Editing an antibody Fv against a lipocalin-family protein

The target is a Streptomycetaceae protein of the lipocalin / cytosolic fatty-acid binding protein family.

Target sequence: MASVVGRYEMTSSDDNYDAYLKAIDVGMIQRNLAGKAKPTEEISENGGRYTLKTLTALKNTEINFVLGEEFDEETFDNRKIRSTVTRDGAKLVHVQKYGENEALIVRTFTDTSMEVTYSAQDVISARTFRRI

Starting Fv: VH: QVQLQQSGSELVRPGASVKLSCKASGYNFIIYFMHWVKQRPGQGLEWIGTIHTKFRKTYYDEKFKNKATLTVDTSSSTAFMQLSSLTSEDSAVYFCTRDAVVASERGKLDYWGQGTLVTVSA VL: QAVVTQESALTTSPGETVTLTCRSSTGAITTSNYANWVQEKPDHFFTGLIGDTSNRFPGVPARFSGSLIGHKAALTITGAQTEDESVYFCALWFNNIWVFGGGTKLTVL

Modelled complex:
Amino acid sequence: MASVVGRYEMTSSDDNYDAYLKAIDVGMIQRNLAGKAKPTEEISENGGRYTLKTLTALKNTEINFVLGEEFDEETFDNRKIRSTVTRDGAKLVHVQKYGENEALIVRTFTDTSMEVTYSAQDVISARTFRRI
Amino acid sequence: QVQLQQSGSELVRPGASVKLSCKASGYNFIIYFMHWVKQRPGQGLEWIGTIHTKFRKTYYDEKFKNKATLTVDTSSSTAFMQLSSLTSEDSAVYFCTRDAVVASERGKLDYWGQGTLVTVSA
Amino acid sequence: QAVVTQESALTTSPGETVTLTCRSSTGAITTSNYANWVQEKPDHFFTGLIGDTSNRFPGVPARFSGSLIGHKAALTITGAQTEDESVYFCALWFNNIWVFGGGTKLTVL
């Protein structure tokens, strides 16, 4: 079973990412910046506590969580939301609650990659990261 | 073991409604869509609609939009389809099948329920 | 709405290679249509064979393969066996809906 701990550099983004960000109510300026970013994601774990960092040239974010326990997440566009992350084999399943809306982010890990599926409303977008 | 277990056959009268179930086991229910499919005797398959099991967002073929209602209960990993205002044209076997939400795994109708026979008889 | 068309019936013999096809009224089938092949066995027992054009599901014999050929989706059975006598359905995704073909009855004599 592939480890989730590691560093991951984005290698592709599909054509739906802007629509996904719009579906979770990200403003136009922040969508434009996010769409041009080349993020690195860094995942570490210590004693059952996970840290997921998203690193870009313009902005870094960090979330900290325990699997199965709901937590406060501050999004890259500075909203405070309620989130839960669970593990399903080689997957991390991240549910975000934006008031009446939800987003589902599924990270799928192999020995060489992390593939991320972003879902909100009727929009599905995918990005691929390689393990570095 | 992935399994989709459907409810038993139904004998119903015209004009009534029926609610069919599809219980999923052996996989994470909220990261798969559930599709529903109709097969009339001696005929091919018709897609009825799809539900996103986490968001409960539904999509229907136009001809089923006023016939079928798809719901889920995530706590029991069960999908439901209610068929309303039944006529003889609704007599068929109805199937559920799953499809991954994960983009790299999507488009793979790998497991099917065993089907539920609905017979609409005057 | 798109119409998905399959041969109504095909006959083959044990050991022969047979190809079933699936055609769309809207044009050439691409990988974006997620072509699926599903086998119907007696008593409405459906099992998936191929998804996402060419991905053979676990447990499906290696003689089954999926591809795109000449704007169509294709299911090829290399070295057909008598137990392959079944009805085979293709399914294509069109942005927000699945459309099934009418099914091909394969007879293995």
């Amino acid at each position: 079973m592939a480890s989730v701990v590691g560093r991951y550099e984005m290698t592709s983004s599909d054509d739906n990412y802007d629509a996904y960000l719009k579906a979770i109510d990200v403003g136009m300026i922040q969508r434009n910046l996010a769409g041009k970013a080349k993020p690195t994601e860094e995942i570490s774990e210590n004693g059952g506590r996970y840290t997921l960092k998203t690193l870009t040239a313009l902005k870094n974010t960090e979330i900290n969580f325990v699997l199965g326990e709901e937590f406060d997440e501050e999004t890259f566009d500075n909203r405070k939301i309620r989130s839960t992350v669970t593990r399903d084999g080689a997957k991390l399943v991240h549910v975000q609650k934006y008031g009446e809306n939800e987003a589902l982010i599924v990270r799928t890990f192999t020995d060489t990659s992390m593939e991320v599926t972003y879902s909100a409303q009727d929009v599905i977008s995918a990005r691929t990261f390689r393990r570095i | 073991q992935v399994q989709l277990q459907q409810s038993g056959s139904e004998l119903v009268r015209p004009g009534a409604s029926v609610k069919l179930s599809c219980k999923a086991s052996g996989y994470n229910f909220i990261i798969y869509f559930m599709h529903w499919v109709k097969q009339r005797p001696g005929q091919g398959l018709e897609w009825i609609g799809t539900i996103h099991t986490k968001f409960r967002k539904t999509y229907y073929d136009e001809k089923f939009k006023n016939k079928a209602t798809l719901t889920v209960d995530t706590s029991s990993s069960t999908a439901f389809m209610q068929l309303s205002s039944l006529t003889s044209e609704d007599s068929a076997v109805y199937f559920c099948t799953r499809d991954a939400v994960v983009a790299s795994e999507r488009g793979k109708l790998d497991y099917w329920g065993q089907g539920t026979l609905v017979t609409v008889s005057a | 709405q798109a119409v998905v068309t399959q041969e109504s019936a095909l006959t083959t013999s044990p050991g022969e290679t047979v190809t079933l096809t699936c055609r769309s009224s809207t044009g050439a089938i691409t990988t974006s249509n997620y072509a699926n092949w599903v086998q119907e066995k007696p008593d409405h027992f459906f099992t998936g064979l191929i998804g996402d054009t060419s991905n053979r599901f676990p447990g499906v014999p290696a003689r089954f393969s999926g591809s795109l050929i000449g704007h169509k989706a294709a299911l090829t059975i290399t070295g057909a066996q008598t137990e392959d006598e079944s009805v085979y359905f293709c399914a294509l995704w069109f942005n927000n809906i699945w459309v099934f073909g009418g099914g091909t009855k394969l007879t293995v004599l």

The site lies mostly on the target's strands between D88 and A126, and includes the loop residues Q121 and D122. It mixes hydrophobic side chains with polar and charged ones. Antibody residues are marked VH or VL and numbered sequentially along each chain; unmarked residues belong to the target.

All structures and outcomes here are computational predictions, not experimental measurements. Each candidate is made from the best design so far, called the working design, and compared with it.

Candidate 1 combines VH I31S, VH Y59F and VH V101K. In CDR-H1, VH I31 rests on K91 and V93; in CDR-H2, VH Y59 lies against D122; in CDR-H3, VH V101 grazes L104, T117, S119 and I124. The candidate ranks far worse, with no reliable pose. Lost hydrophobic packing or a charge among nonpolar residues could be responsible, but the edits cannot be separated.

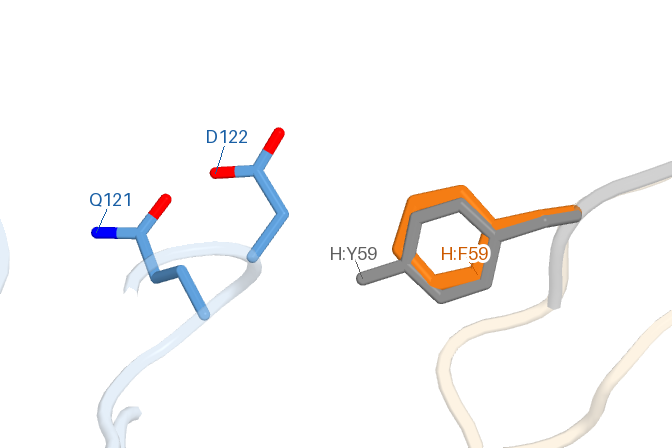
VH Y59F near target Q121 and D122, overlaid on the earlier pose, with the old side chain gray, the new one orange and target residues blue. Throughout, dashed lines are the polar contacts of just the one model drawn; the description keeps to bonds found in a majority of the models.

Candidate 2 makes the single edit VH V102E, at a CDR-H3 valine that sits against V106. The modelled interface deteriorates sharply, and the Fv cannot be placed with confidence. Pressing a carboxylate against a hydrophobic side chain probably costs it water without adequate compensation.

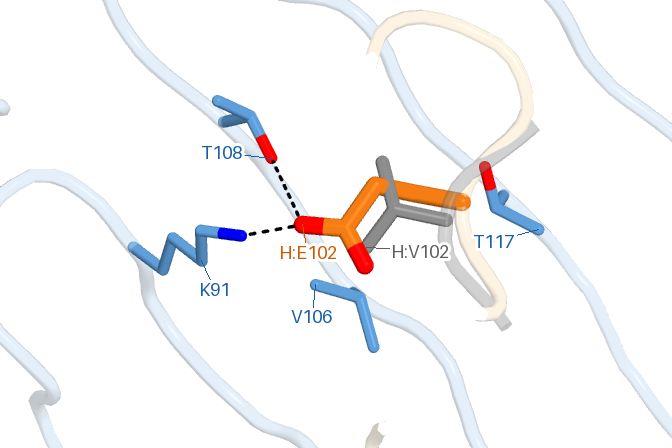
VH V102E with target K91, V106, T108 and T117.

Candidate 3 carries VH S104G, removing a CDR-H3 hydroxyl that hydrogen-bonds to E115. It ranks far worse. The glycine backbone bonds to T108 and T117 instead, and VH I31 gains L104 and V106. These additions apparently cannot offset the lost E115 bond or the greater flexibility of glycine.

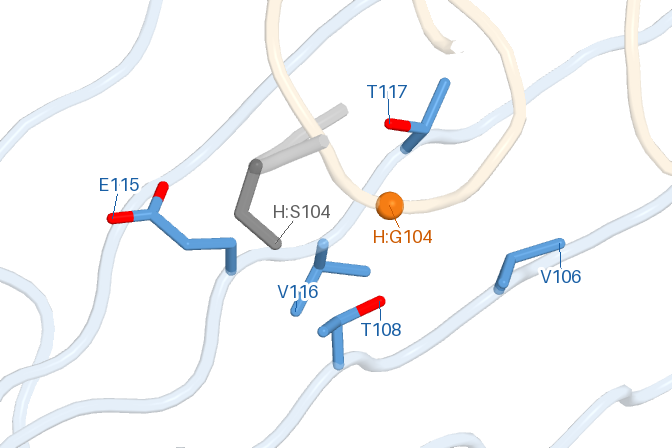
VH S104G with target V106, T108, E115, V116 and T117, the old binder overlaid on the new pose.

Candidate 4 brings together VH N28T, VH D99E and VL I97H. VH N28, in CDR-H1, touches and hydrogen-bonds to D88, while the other two, in CDR-H3 and CDR-L3, make no lasting target contact. The modelled interface improves, and all three edits enter the working design. VH T28 bonds to D88 through both backbone and side chain; the other two still make no lasting contact. VH I31 trades K91 for L104 and V106, VH K54 trades V95 for L104, and VH F33 slips off I124. The extra bond and resettled packing may help, though no edit can be credited alone.

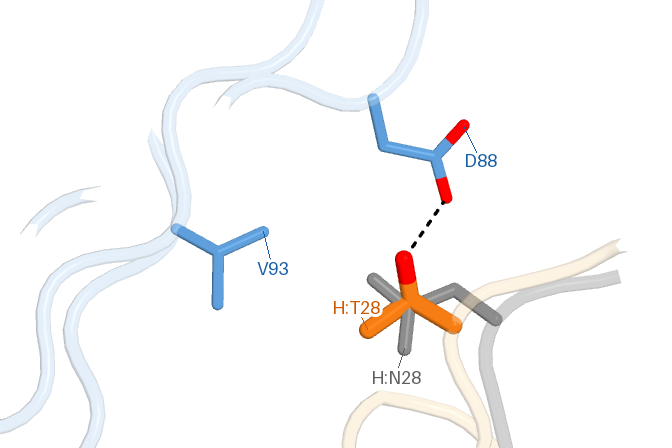
VH N28T with target D88 and V93.

Candidate 5 introduces VH S104N, where serine now bonds to E115 through backbone and side chain. The ranking is essentially unchanged, and serine stays. Asparagine lies against E115 and keeps a side-chain bond, while VH I31 takes over the K91 contact from VH V102. Taken with the glycine result, this suggests that a small hydrogen-bond donor suits the position.

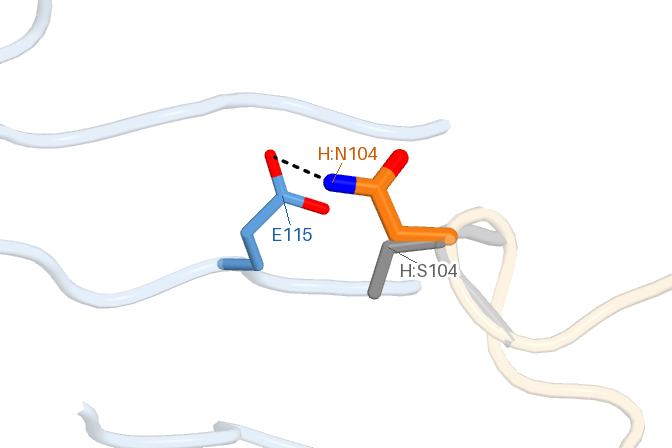
VH S104N with target E115.

Candidate 6 joins VH I31H, VH S104Y and VH E105H. The original residues respectively cover V93, L104 and V106, bond to E115, and form a salt bridge with K91. The result ranks far worse and yields no dependable pose. Bulky rings may fit these places poorly, and histidine cannot supply the negative charge opposite K91, but each edit's share is unknown.

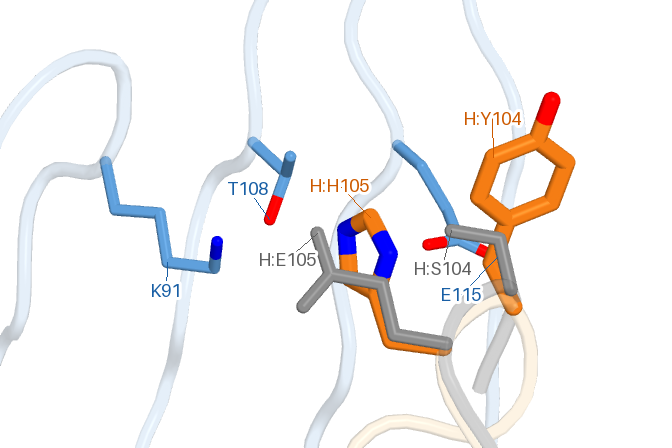
VH S104Y and VH E105H near target K91, T108 and E115, overlaid on the earlier pose.

Candidate 7 contains VH F55Y, VH K57P and VH V102I. In CDR-H2, VH F55 spans E102, A103, L104, S119, A120 and Q121, and VH K57 touches D122. VH V102 meets K91 and V106. The modelled interface deteriorates severely, leaving the placement uncertain. Proline may distort the loop, or the added hydroxyl or extra carbon may crowd a close fit.

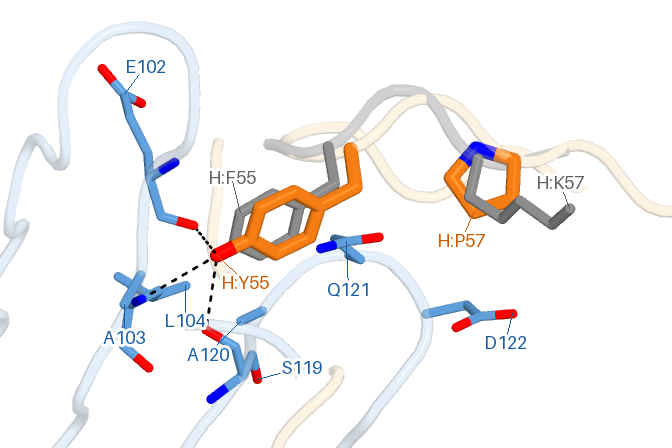
VH F55Y and VH K57P with target E102 to L104 and S119 to D122.

Candidate 8 makes the edit VH H52F, at a CDR-H2 histidine that only brushes L104 and S119. It ranks better and becomes the working design. Phenylalanine settles against L104, S119 and I124, and VH K57 now touches and hydrogen-bonds to Q121. The larger, nonpolar ring probably fills a hydrophobic space that histidine covered poorly.

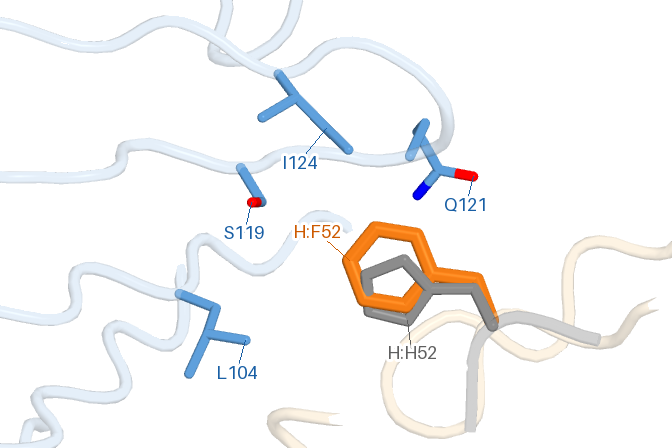
VH H52F with target L104, S119, Q121 and I124.

Candidate 9 combines VH I31K, VH F55N and VH Y59R. VH I31 covers V93, L104 and V106, VH F55 spans E102 to L104 and S119 to Q121, and VH Y59 just reaches D122. No credible pose emerges, and the candidate ranks far worse. Making two broad hydrophobic contacts polar at once is a plausible cause, although neither edit is isolated.

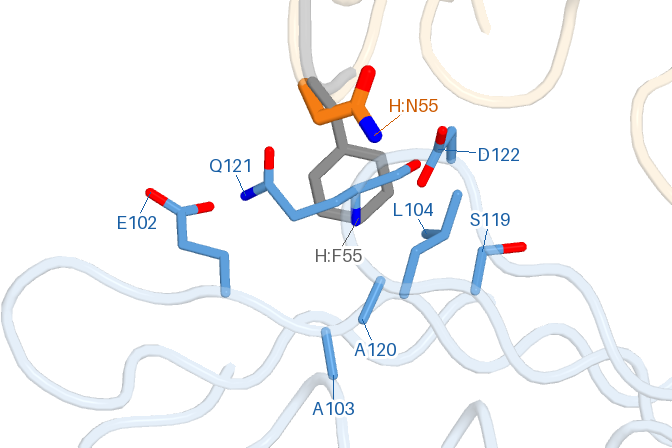
VH F55N near target E102 to L104 and S119 to D122, overlaid on the earlier pose.

Candidate 10 makes VH I31N alone, replacing the isoleucine over V93, L104 and V106. The modelled interface deteriorates greatly, with no trustworthy placement. Asparagine is similar in size, so polarity is the likely problem: these three side chains offer an amide no hydrogen-bond partner. The same mismatch may have affected the serine, histidine and lysine variants.

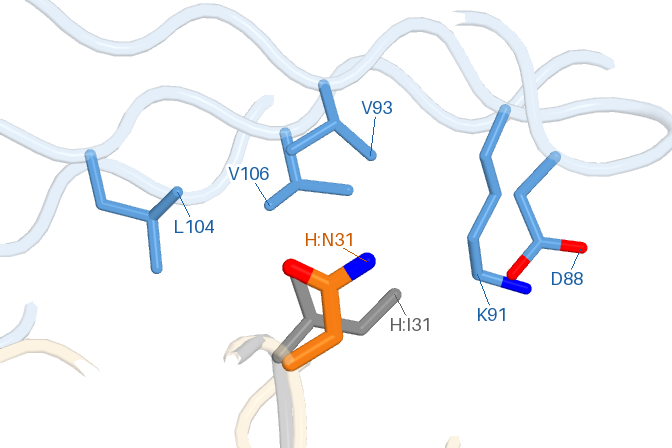
VH I31N near target D88, K91, V93, L104 and V106, overlaid on the earlier pose.

Candidate 11 carries VH F33R, at a CDR-H1 ring that lies against I124 in the working design. It ranks about level and is not adopted. Arginine only skims I124, so close packing from this position appears dispensable, perhaps because VH F52 also covers that residue.

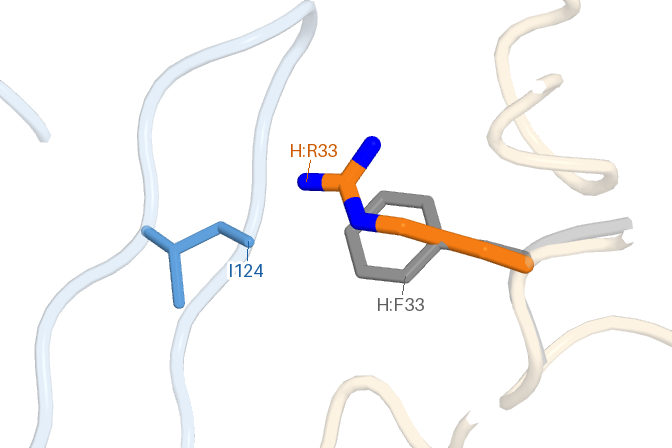
VH F33R with target I124.

Candidate 12 groups VH I31V, VH F52Y and VH F55L. VH I31 covers V93, L104 and V106; VH F52 meets L104, S119 and I124; VH F55 spans E102 to L104 and S119 to Q121. The candidate ranks worse. Tyrosine retains the ring's contacts and adds a hydrogen bond to S119, but valine reaches only V93, and leucine only E102, S119 and A120. VH K57 also loses its bond to Q121. Reduced coverage, especially of L104, probably outweighs the new bond, though tyrosine's own effect is unknown.

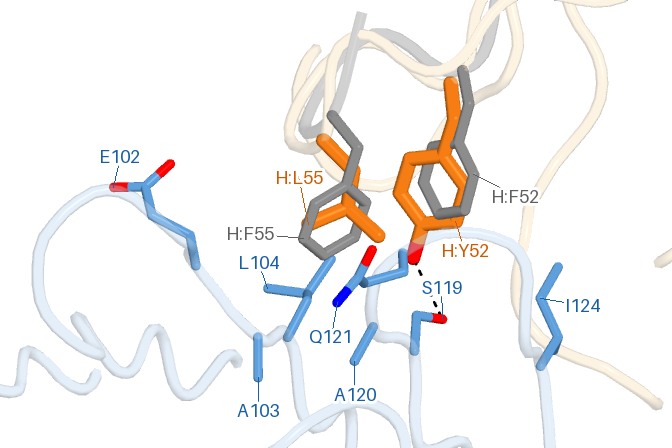
VH F55L and VH F52Y with target E102 to L104, S119 to Q121 and I124.

Candidate 13 introduces VH R106A, shortening a CDR-H3 arginine that has only a glancing contact with I124. The modelled interface deteriorates sharply. Alanine makes no lasting target contact, but so small a loss does not explain the result. The arginine may support the shape of its loop.

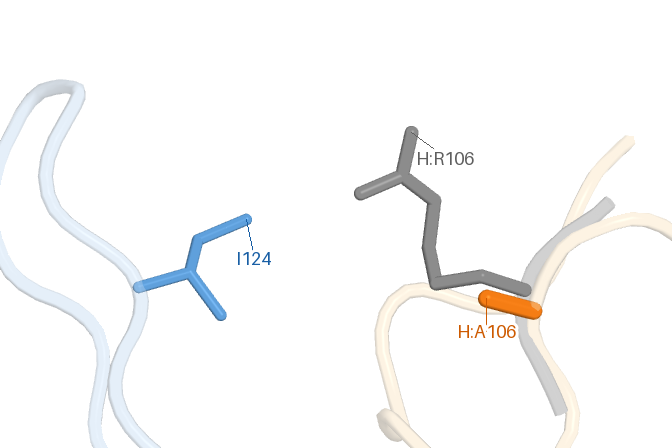
VH R106A with target I124.

Candidate 14 makes the edit VH Y27H, where a CDR-H1 tyrosine grazes D88. The ranking hardly moves, and tyrosine is kept. Histidine touches D88 just as lightly, suggesting that either ring serves at this edge of the site.

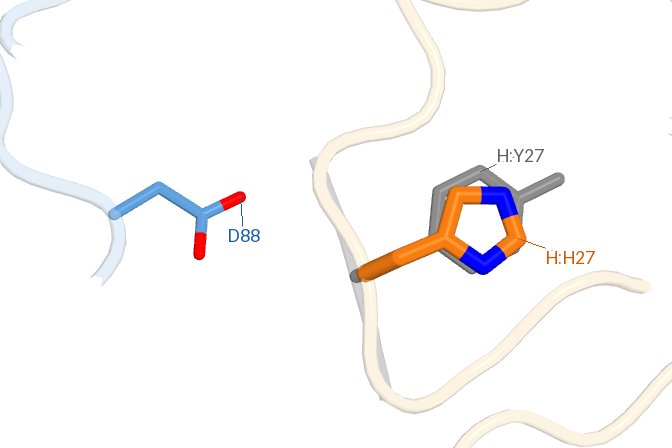
VH Y27H with target D88.

Candidate 15 combines VH T28A, VH Y59W and VH V102T. VH T28 bonds to D88 through backbone and side chain, VH Y59 brushes D122, and VH V102 meets K91 and V106. It ranks about the same, and the working design stands. Alanine touches D88 and keeps the backbone bond, tryptophan stays marginal, and threonine retains V106 while exchanging K91 for T117. Being uncharged and shaped like valine, threonine may fit where glutamate did not, although opposing effects among the edits could cancel.

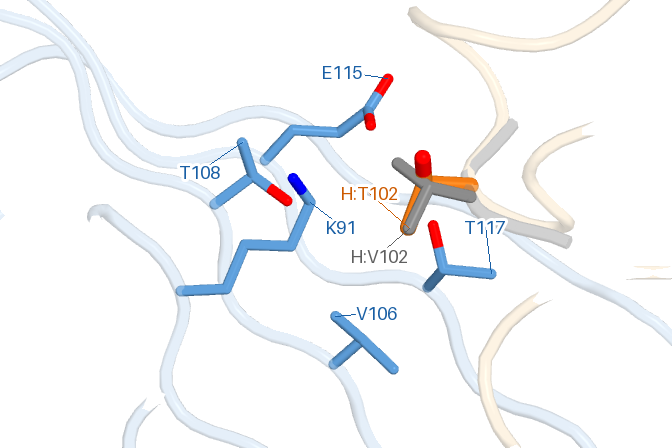
VH V102T with target K91, V106, T108, E115 and T117.

The best design overall is candidate 8, carrying VH N28T, VH H52F, VH D99E and VL I97H. It ranks far better than the starting Fv, and its interface is predicted with confidence.

Final Fv: VH: QVQLQQSGSELVRPGASVKLSCKASGYTFIIYFMHWVKQRPGQGLEWIGTIFTKFRKTYYDEKFKNKATLTVDTSSSTAFMQLSSLTSEDSAVYFCTREAVVASERGKLDYWGQGTLVTVSA VL: QAVVTQESALTTSPGETVTLTCRSSTGAITTSNYANWVQEKPDHFFTGLIGDTSNRFPGVPARFSGSLIGHKAALTITGAQTEDESVYFCALWFNNHWVFGGGTKLTVL

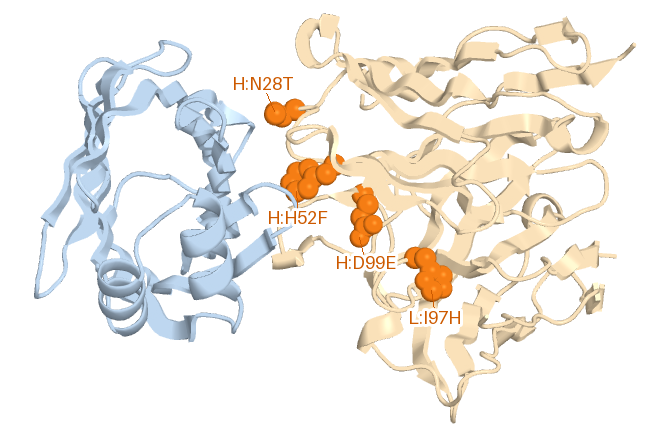
The final complex, with the target pale blue, the binder pale orange and side chains that differ from the start as orange spheres.

The predictions favor broad hydrophobic coverage of this target's strands: isoleucine at VH 31 over V93, L104 and V106, phenylalanine at VH 52 over L104, S119 and I124, and a compact, uncharged residue at VH 102 against V106. Phenylalanine at VH 55 extends this surface, though it was only edited in combination.

Around that patch, they favor a small hydrogen-bond donor at VH 104 for E115, and retention of arginine at VH 106 despite its slight contact. The best model also has backbone bonds from VH 28 to D88 and VH A103 to T117, a bond from VH K57 to Q121, and salt bridges from VH K54 to E102 and VH E105 to K91; their separate contributions are untested. VH 27 and VH 33 appear more tolerant. The predictions argue against polar residues at VH 31, a negative charge at VH 102, glycine at VH 104, alanine at VH 106, and shrinking VH 31 and VH 55 together.